# Shaping a minibinder against a PilZ domain-containing protein

The target is a PilZ domain-containing protein.

Target sequence: MKINHRKEPFRYTFKEPVSFNLFIVSINGVPAPAKPVQALMYDISRSGCGLKMPLALRVDSNQIRVSLNLVLYEEPLQLEGTLRWGREEADNHYYGVQLDIPEHERDRLPRELRLLAGQSKIIVK

Starting minibinder: MSEKEEIKAAVKKIKKTMKKNGIDPKEYEKDFEALINGKASKKSKKRILKLLKKIAKSGDSIFDDLPGDIGINFIMKVNEEDEKNQ

Here is the predicted structure of the unmutated complex.
């Protein structure tokens, strides 16, 4: 029996952080420049991911939309989302992203994550 | 380039875009001056933010041709708030 819980989906942690390009789509509705920011992704689920990048952003007072362009398994994957929390430690800027995965794409991410797990690239809880 | 010089470059681009949209840059000159000098009030920053939303094309940034992170930093600067209030 399948029960729809509102709790977090299963979260995958990468053995090696995934390097990818992040784009700031907008900040409080103001379009941001179309310039990539190189970021590192530490973990991901169907609803969110944790990342680090050198750009300082004030997430607690701003609505920041992002686009993430990465390769998990073999093919380019574009994810969109909103920054939900931020934490600064010295010169490191860590962010949590709430992902907006469309329904017709909802199976691709779990499939690719399982393939990475089969290659021993993921620490599954 | 210094933070002040970056803000000046962004303001120059904004003024150019305002003219293309029929908005007189003189209406915001005091707000821009205060921002450049690090003394812009919350009210001035809100006026500039509303201006940016008005002159920005859908999905496009007016700062795309500026080097480095100048555009992003400017947008963050006008969104700064004092959160230390009681």
């Amino acid at each position: 029996m399948k029960i729809n819980h509102r709790k977090e989906p299963f979260r995958y942690t990468f053995k090696e952080p995934v390097s990818f390009n992040l784009f700031i789509v907008s900040i409080n509705g103001v379009p941001a420049p179309a310039k990539p920011v190189q970021a590192l992704m530490y973990d991901i689920s169907r609803s969110g991911c944790g990342l680090k990048m050198p750009l300082a952003l004030r997430v607690d007072s701003n609505q920041i939309r992002v686009s993430l362009n990465l390769v998990l398994y073999e093919e380019p994957l574009q994810l969109e989302g909103t920054l939900r929390w931020g934490r600064e430690e010295a010169d490191n800027h860590y962010y949590g992203v709430q992902l907006d995965i469309p329904e017709h794409e909802r199976d691709r991410l779990p499939r690719e994550l399982r393939l990475l797990a089969g290659q021993s690239k993921i620490i599954v809880k | 380039m210094s933070e002040k010089e970056e803000i000046k470059a962004a303001v120059k681009k904004i003024k150019k875009t305002m003219k293309k949209n029929g908005i007189d840059p003189k209406e915001y000159e005091k707000d821009f001056e205060a921002l450049i000098n690090g003394k812009a009030s919350k009210k001035s920053k809100k006026r500039i933010l509303k201006l940016l939303k008005k002159i920005a094309k859908s999905g496009d940034s007016i700062f795309d041709d500026l080097p480095g992170d100048i555009g992003i930093n400017f947008i963050m600067k006008v969104n700064e708030e004092d959160e230390k209030n009681q």

Every structure and binding outcome here is a computational prediction, and none has been measured experimentally.

## The binder's loops and helix 4

Round 1 changes two binder loop residues, phenylalanine 63 to valine and glutamate 83 to asparagine. Predicted affinity decreases. Phe63 only grazes target Pro33 and Glu83 has no steady partner, so the old contacts do not explain the loss, and the variant cannot be placed reliably.

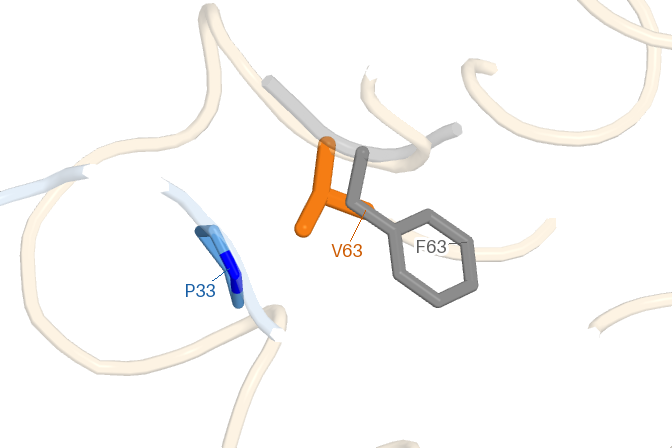
Phenylalanine 63 to valine near target Pro33, with the old side chain gray, the new one orange and target residues blue. The close-ups each come from a single predicted structure, whose polar contacts are dashed; only those that persist from model to model count as bonds in the text.

Round 2 takes serine 61 to asparagine and asparagine 79 to glutamate, both in loops. The pair is predicted to impair binding. Binder Ser61 lies along target Pro31, Ala32 and Pro33 and hydrogen-bonds to the Pro31 backbone, while Asn79 bonds to target Asn28. Either bond may be disrupted, but the new arrangement is uncertain.

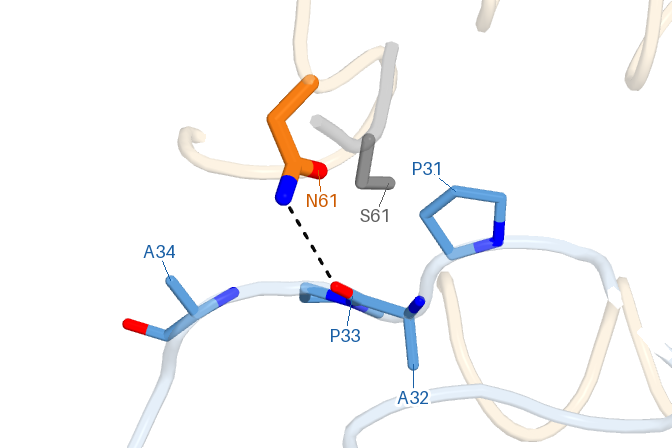
Serine 61 to asparagine, with target Pro31, Ala32, Pro33 and Ala34.

In round 3, isoleucine 75 to phenylalanine in helix 4 gives a predicted loss. Ile75 rests against target Ile27 and Val30. The variant has no dependable pose, but a rigid ring plausibly suits this aliphatic patch less well.

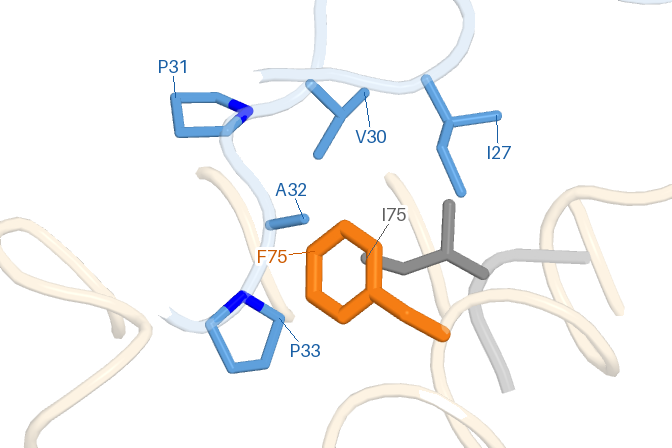
Isoleucine 75 to phenylalanine, with target Ile27 and Val30 through Pro33.

Round 4 combines phenylalanine 63 to tryptophan with methionine 76 to glutamate, and is predicted to diminish binding. From helix 4, Met76 reaches target Ile27, Leu57 and Arg58. Burying a carboxylate there could be costly, though the variant's placement is unresolved and the tryptophan may contribute. The starting design remains the incumbent.

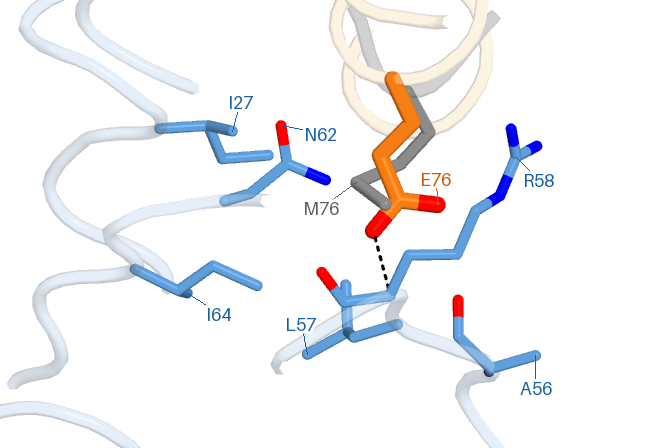
Methionine 76 to glutamate among target residues including Ile27, Leu57 and Arg58.

Round 5 changes asparagine 79 to glycine. Predicted affinity increases, making this the incumbent. The hydrogen bond to target Asn28 disappears, leaving only glancing contact with target Asn28, Ser61 and Asn62, and binder Lys53 leaves target Val30. Lost contacts do not explain a gain; perhaps glycine lets the loop after helix 4 relax.

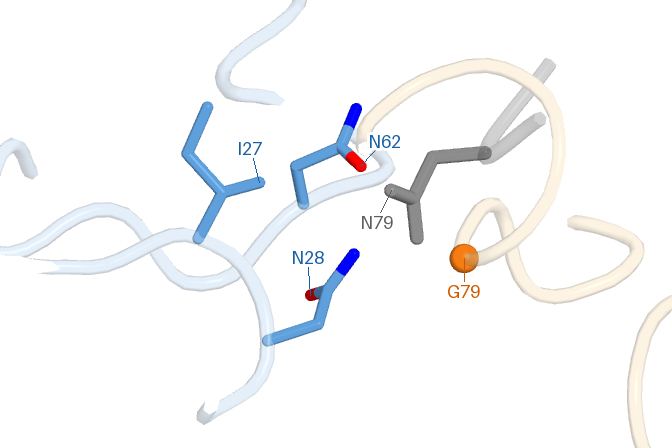
Asparagine 79 to glycine beside target Ile27, Asn28 and Asn62.

Round 6 pairs aspartate 69 to methionine, in the loop before helix 4, with isoleucine 72 to valine, within the helix. They are predicted to improve binding, and both carry forward. Met69 meets target Leu55 as aspartate did, but without putting a charge against it. Where the incumbent's Ile72 touches target Ile27, Val72 also reaches Ile24 and Pro33, suggesting closer seating. Binder Ser61 regains its bond to target Pro31. Neither substitution can take sole credit.

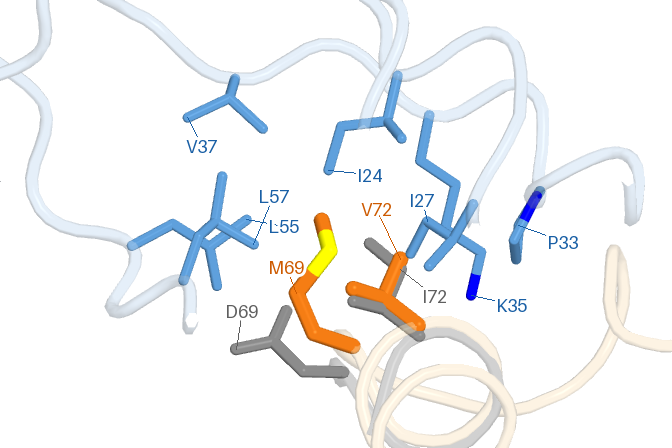
Isoleucine 72 to valine and aspartate 69 to methionine, with target residues including Ile24, Ile27, Pro33 and Leu55.

## Along the target's proline-rich loop and the neighbouring patch

Round 7 changes loop aspartate 64 to glutamate. Predicted affinity is essentially unchanged, so the incumbent stays. Both acids hydrogen-bond to the backbone of target Ala34, and glutamate's added contact with Pro33 brings no evident benefit.

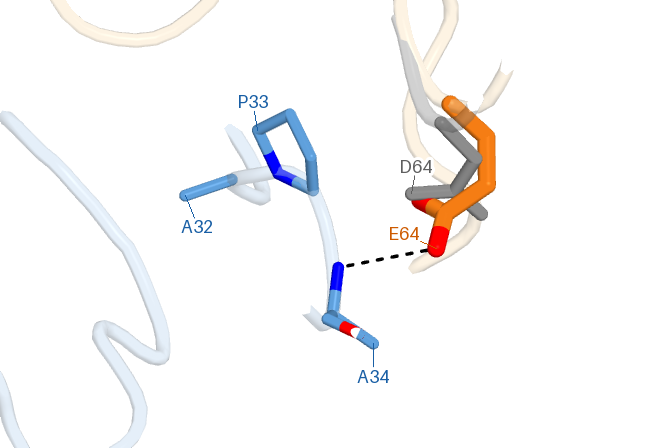
Aspartate 64 to glutamate beside target Ala32, Pro33 and Ala34.

Round 8 takes serine 61 to valine and methionine 76 to asparagine, for a large predicted loss. Lacking a hydroxyl, Val61 loses the bond to target Pro31 and only brushes Ala32 and Pro33. Asn76 keeps target Leu57 and adds hydrogen bonds to Arg58 and Asn62, but both it and binder Val72 lose target Ile27. The new polar contacts apparently cannot make up the difference.

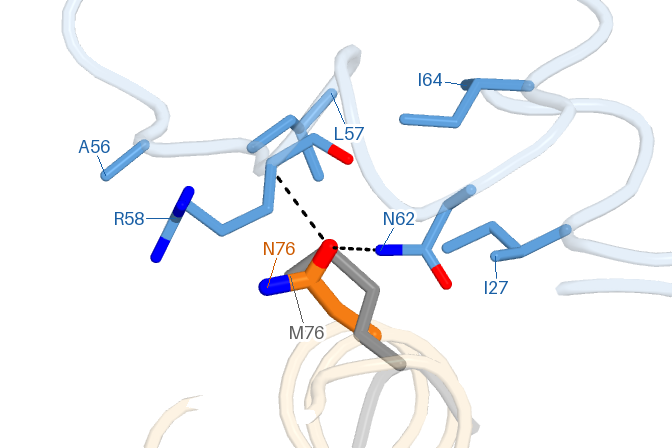
Methionine 76 to asparagine, with target residues including Ile27, Leu57, Arg58 and Asn62.

In round 9, the loop substitutions are proline 67 to glutamate and glycine 79 to arginine. Predicted affinity decreases sharply. Pro67 merely skims target Lys35, Gly79 is similarly peripheral, and no trustworthy complex emerges. Losing proline's rigidity or crowding position 79 could be responsible.

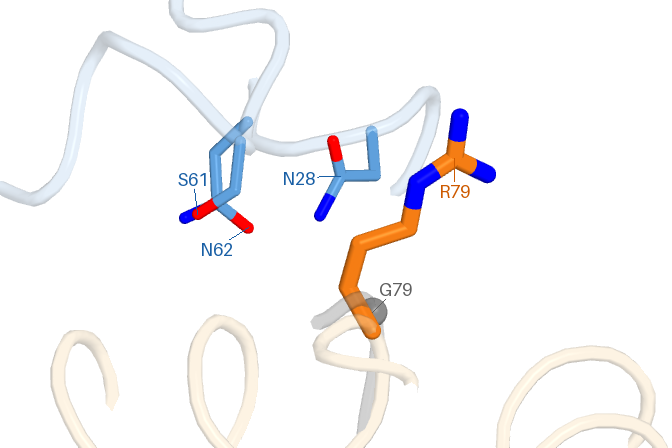
Glycine 79 to arginine near target Asn28, Ser61 and Asn62.

Round 10 changes lysine 53 to leucine, in helix 3, and phenylalanine 63 to leucine. Together they are predicted to impair binding severely. The incumbent's Lys53 lies against target Gly29 and Val30, while Phe63 lightly touches target Pro33 and Lys35. With the variant's position undetermined, the cause stays open.

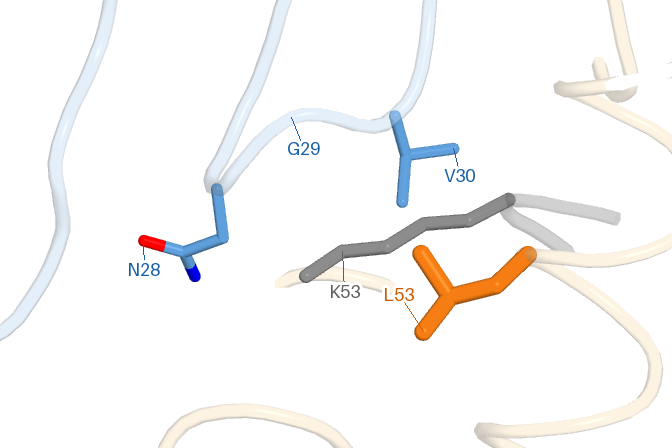
Lysine 53 to leucine beside target Asn28, Gly29 and Val30.

Round 11 tries isoleucine 75 to phenylalanine on the current incumbent. The predicted loss is large. Phe75 retains target Ile27 and Val30, and its backbone gains a bond to Asn28. Although other contacts also form, binder Ser61 loses its hold on target Pro31 and Ala32, and binder Leu49 leaves target Asn28. The larger ring seems to be accommodated at its neighbours' expense.

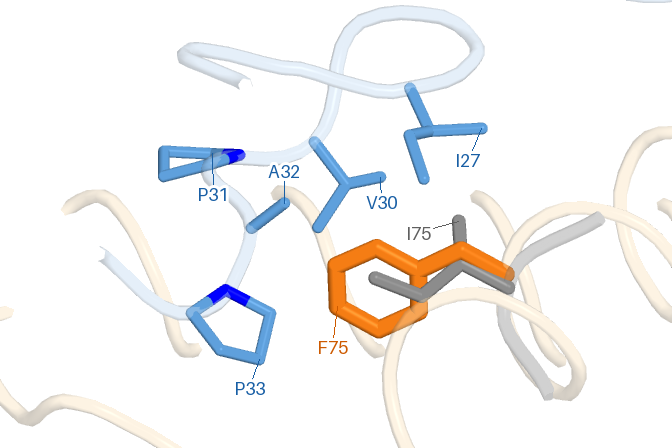
Isoleucine 75 to phenylalanine, shown with target Ile27 and Val30 through Pro33.

Round 12, glycine 71 to arginine in helix 4, is predicted to diminish binding greatly. Gly71 sits just within reach of target Pro33. There may be no room for a long, charged side chain, although the variant gives no reliable geometry to check.

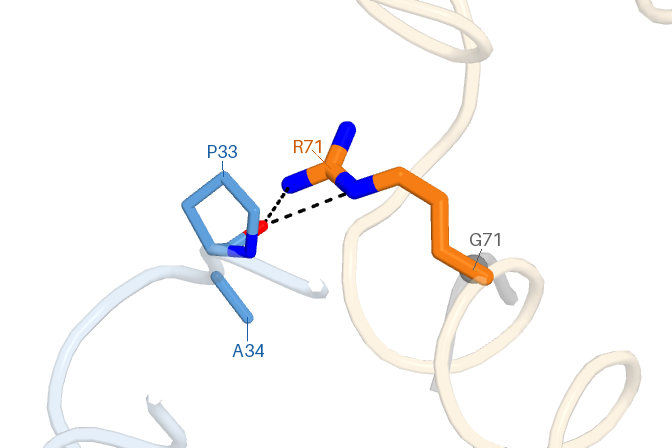
Glycine 71 to arginine near target Pro33 and Ala34.

Round 13 combines aspartate 64 to valine with glycine 79 to alanine. Predicted affinity decreases steeply. Valine's side chain cannot hydrogen-bond to target Ala34, and contacts elsewhere with target Asn28, Gly29 and Ala32 lapse. Ala79 makes the same faint contacts as glycine, which points toward position 64 without isolating it.

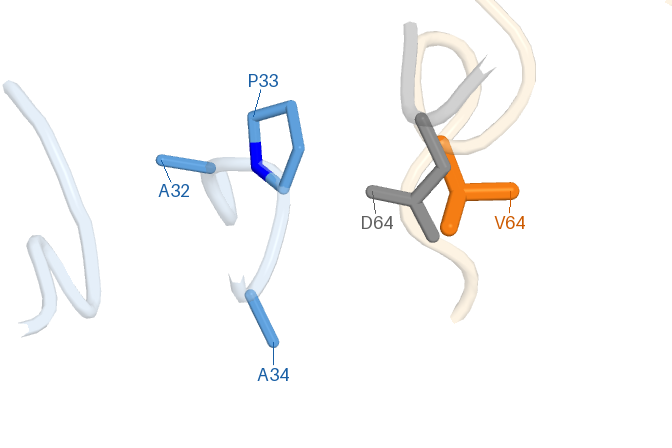
Aspartate 64 to valine beside target Ala32, Pro33 and Ala34.

In round 14, helix 3 receives leucine 52 to isoleucine and lysine 53 to arginine. The result is a predicted loss. Ile52 still meets target Val30, but Arg53 trades packing against target Gly29 and Val30 for a bond to the Asn28 backbone, and binder Leu49 loses target Asn28. Even conservative substitutions appear to unsettle this edge.

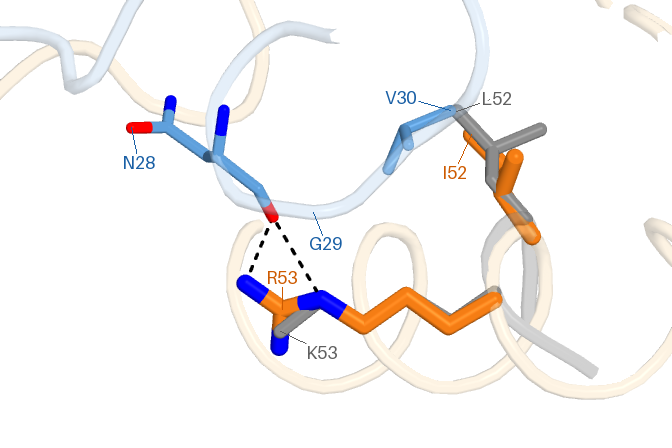
Lysine 53 to arginine and leucine 52 to isoleucine, with target Asn28, Gly29 and Val30.

Round 15 changes binder serine 61 to phenylalanine, which is predicted to impair binding. The ring still contacts target Ala32 and Pro33 but cannot bond to Pro31. Further along, binder Asp64 loses its bond to target Ala34, and the backbones of binder Leu66 and Gly68 release target Lys35. Serine may hold the two loops in register, consistent with the predicted losses in rounds 2 and 8.

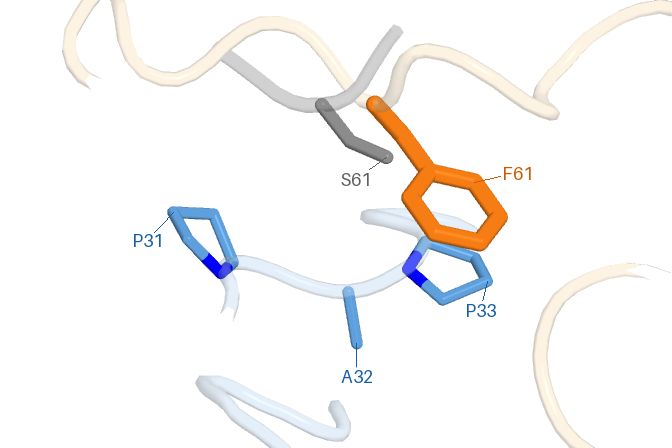
Serine 61 to phenylalanine against target Pro31, Ala32 and Pro33.

## Around target Pro31 and Arg58

Round 16 changes binder loop aspartate 60 to glutamine. It is predicted to boost binding and joins the incumbent. Both side chains only graze target Pro31, and binder Lys53 loses target Gly29, so the contacts do not explain the gain.

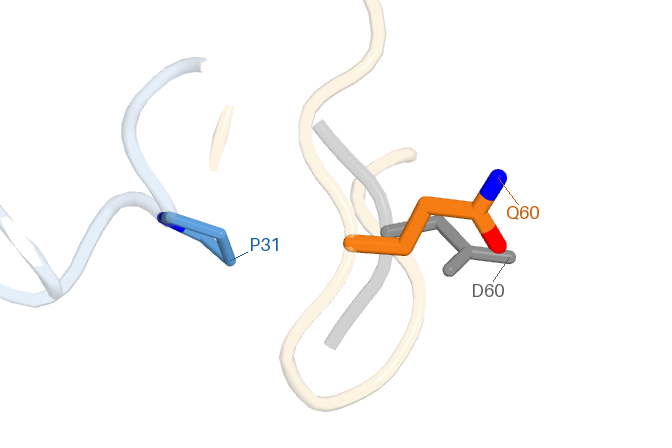
Aspartate 60 to glutamine near target Pro31.

Round 17 takes glycine 79 to serine and glutamate 80 to lysine, in the loop after helix 4. This is a predicted gain, and both are kept. Ser79 restores the hydrogen bond to target Asn28, and its backbone bonds to target Arg58. Lys80 gives up glutamate's salt bridge to Arg58 but bonds through its backbone to target Arg58 and Asn62. Contacts shift elsewhere too: target Lys35 now bonds to the backbone of binder Asp64 in place of Gly68. The pair may favor a loop shape that presents more backbone to the target.

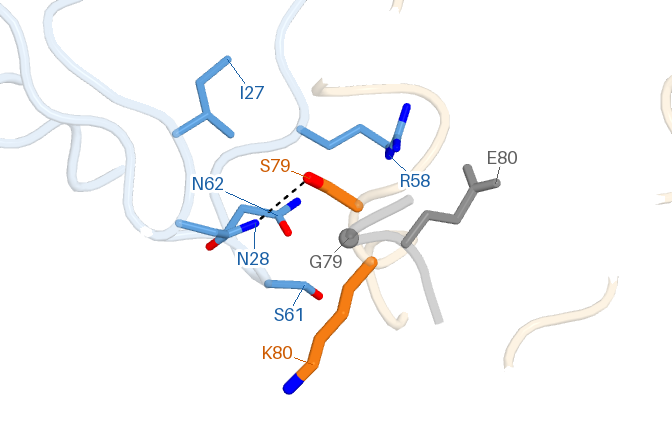
Glycine 79 to serine and glutamate 80 to lysine, with target Ile27, Asn28, Arg58, Ser61 and Asn62.

Round 18 pairs alanine 56 to aspartate with aspartate 64 to valine, both in a binder loop. Predicted affinity decreases greatly. Ala56 rests on target Pro31, while Asp64 bonds to target Ala34 and Lys35. The variant cannot be positioned with confidence, but a charge against proline and a missing hydrogen-bond acceptor are both plausible costs.

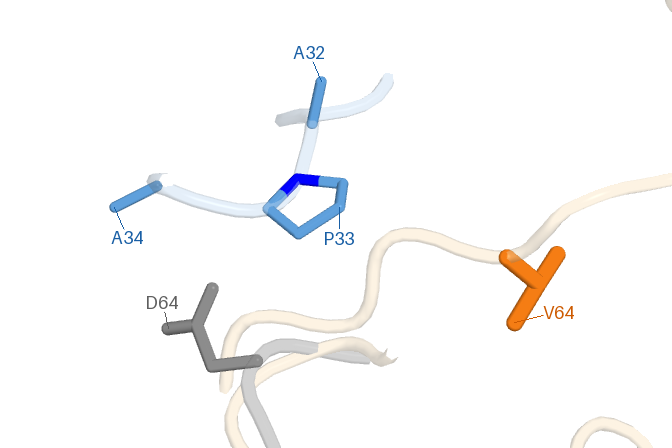
Aspartate 64 to valine, with the variant laid onto the earlier design's pose beside target Ala32, Pro33 and Ala34.

## The whole interface

The best design is the incumbent from round 17: MSEKEEIKAAVKKIKKTMKKNGIDPKEYEKDFEALINGKASKKSKKRILKLLKKIAKSGQSIFDDLPGMIGVNFIMKVSKEDEKNQ

It differs from the start by Gln60, Met69, Val72, Ser79 and Lys80. Its predicted binding is far better, and its interface is modelled with confidence.

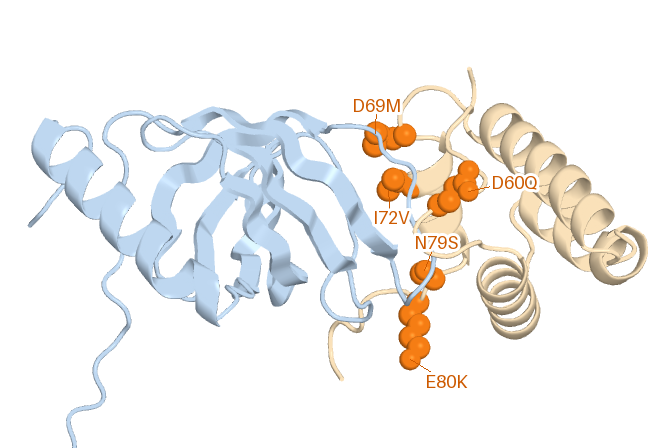
The final complex, with the target pale blue, the binder pale orange and side chains that differ from the start as orange spheres.

The predictions favor an aliphatic centre: binder Met69, Val72, Ile75 and Met76 covering target Ile24, Ile27, Val30, Pro33, Val37, Leu55 and Leu57. Alongside, binder Leu52, Lys53 and Ala56 rest against target Val30 and Pro31.

They also favor hydrogen bonds to the target's exposed loop backbone, from a small hydroxyl at binder position 61 and a carboxylate of either length at 64. After helix 4, glycine or serine suits position 79. In the best design, the backbones of binder Ser79 and Lys80 engage target Arg58, which also forms a salt bridge with binder Glu81.

Single substitutions argue against phenylalanine at binder positions 61 and 75 and arginine at 71. Paired ones caution, less directly, against polar residues at 76, valine at 64, a charge at 56 and replacing Lys53 or Phe63.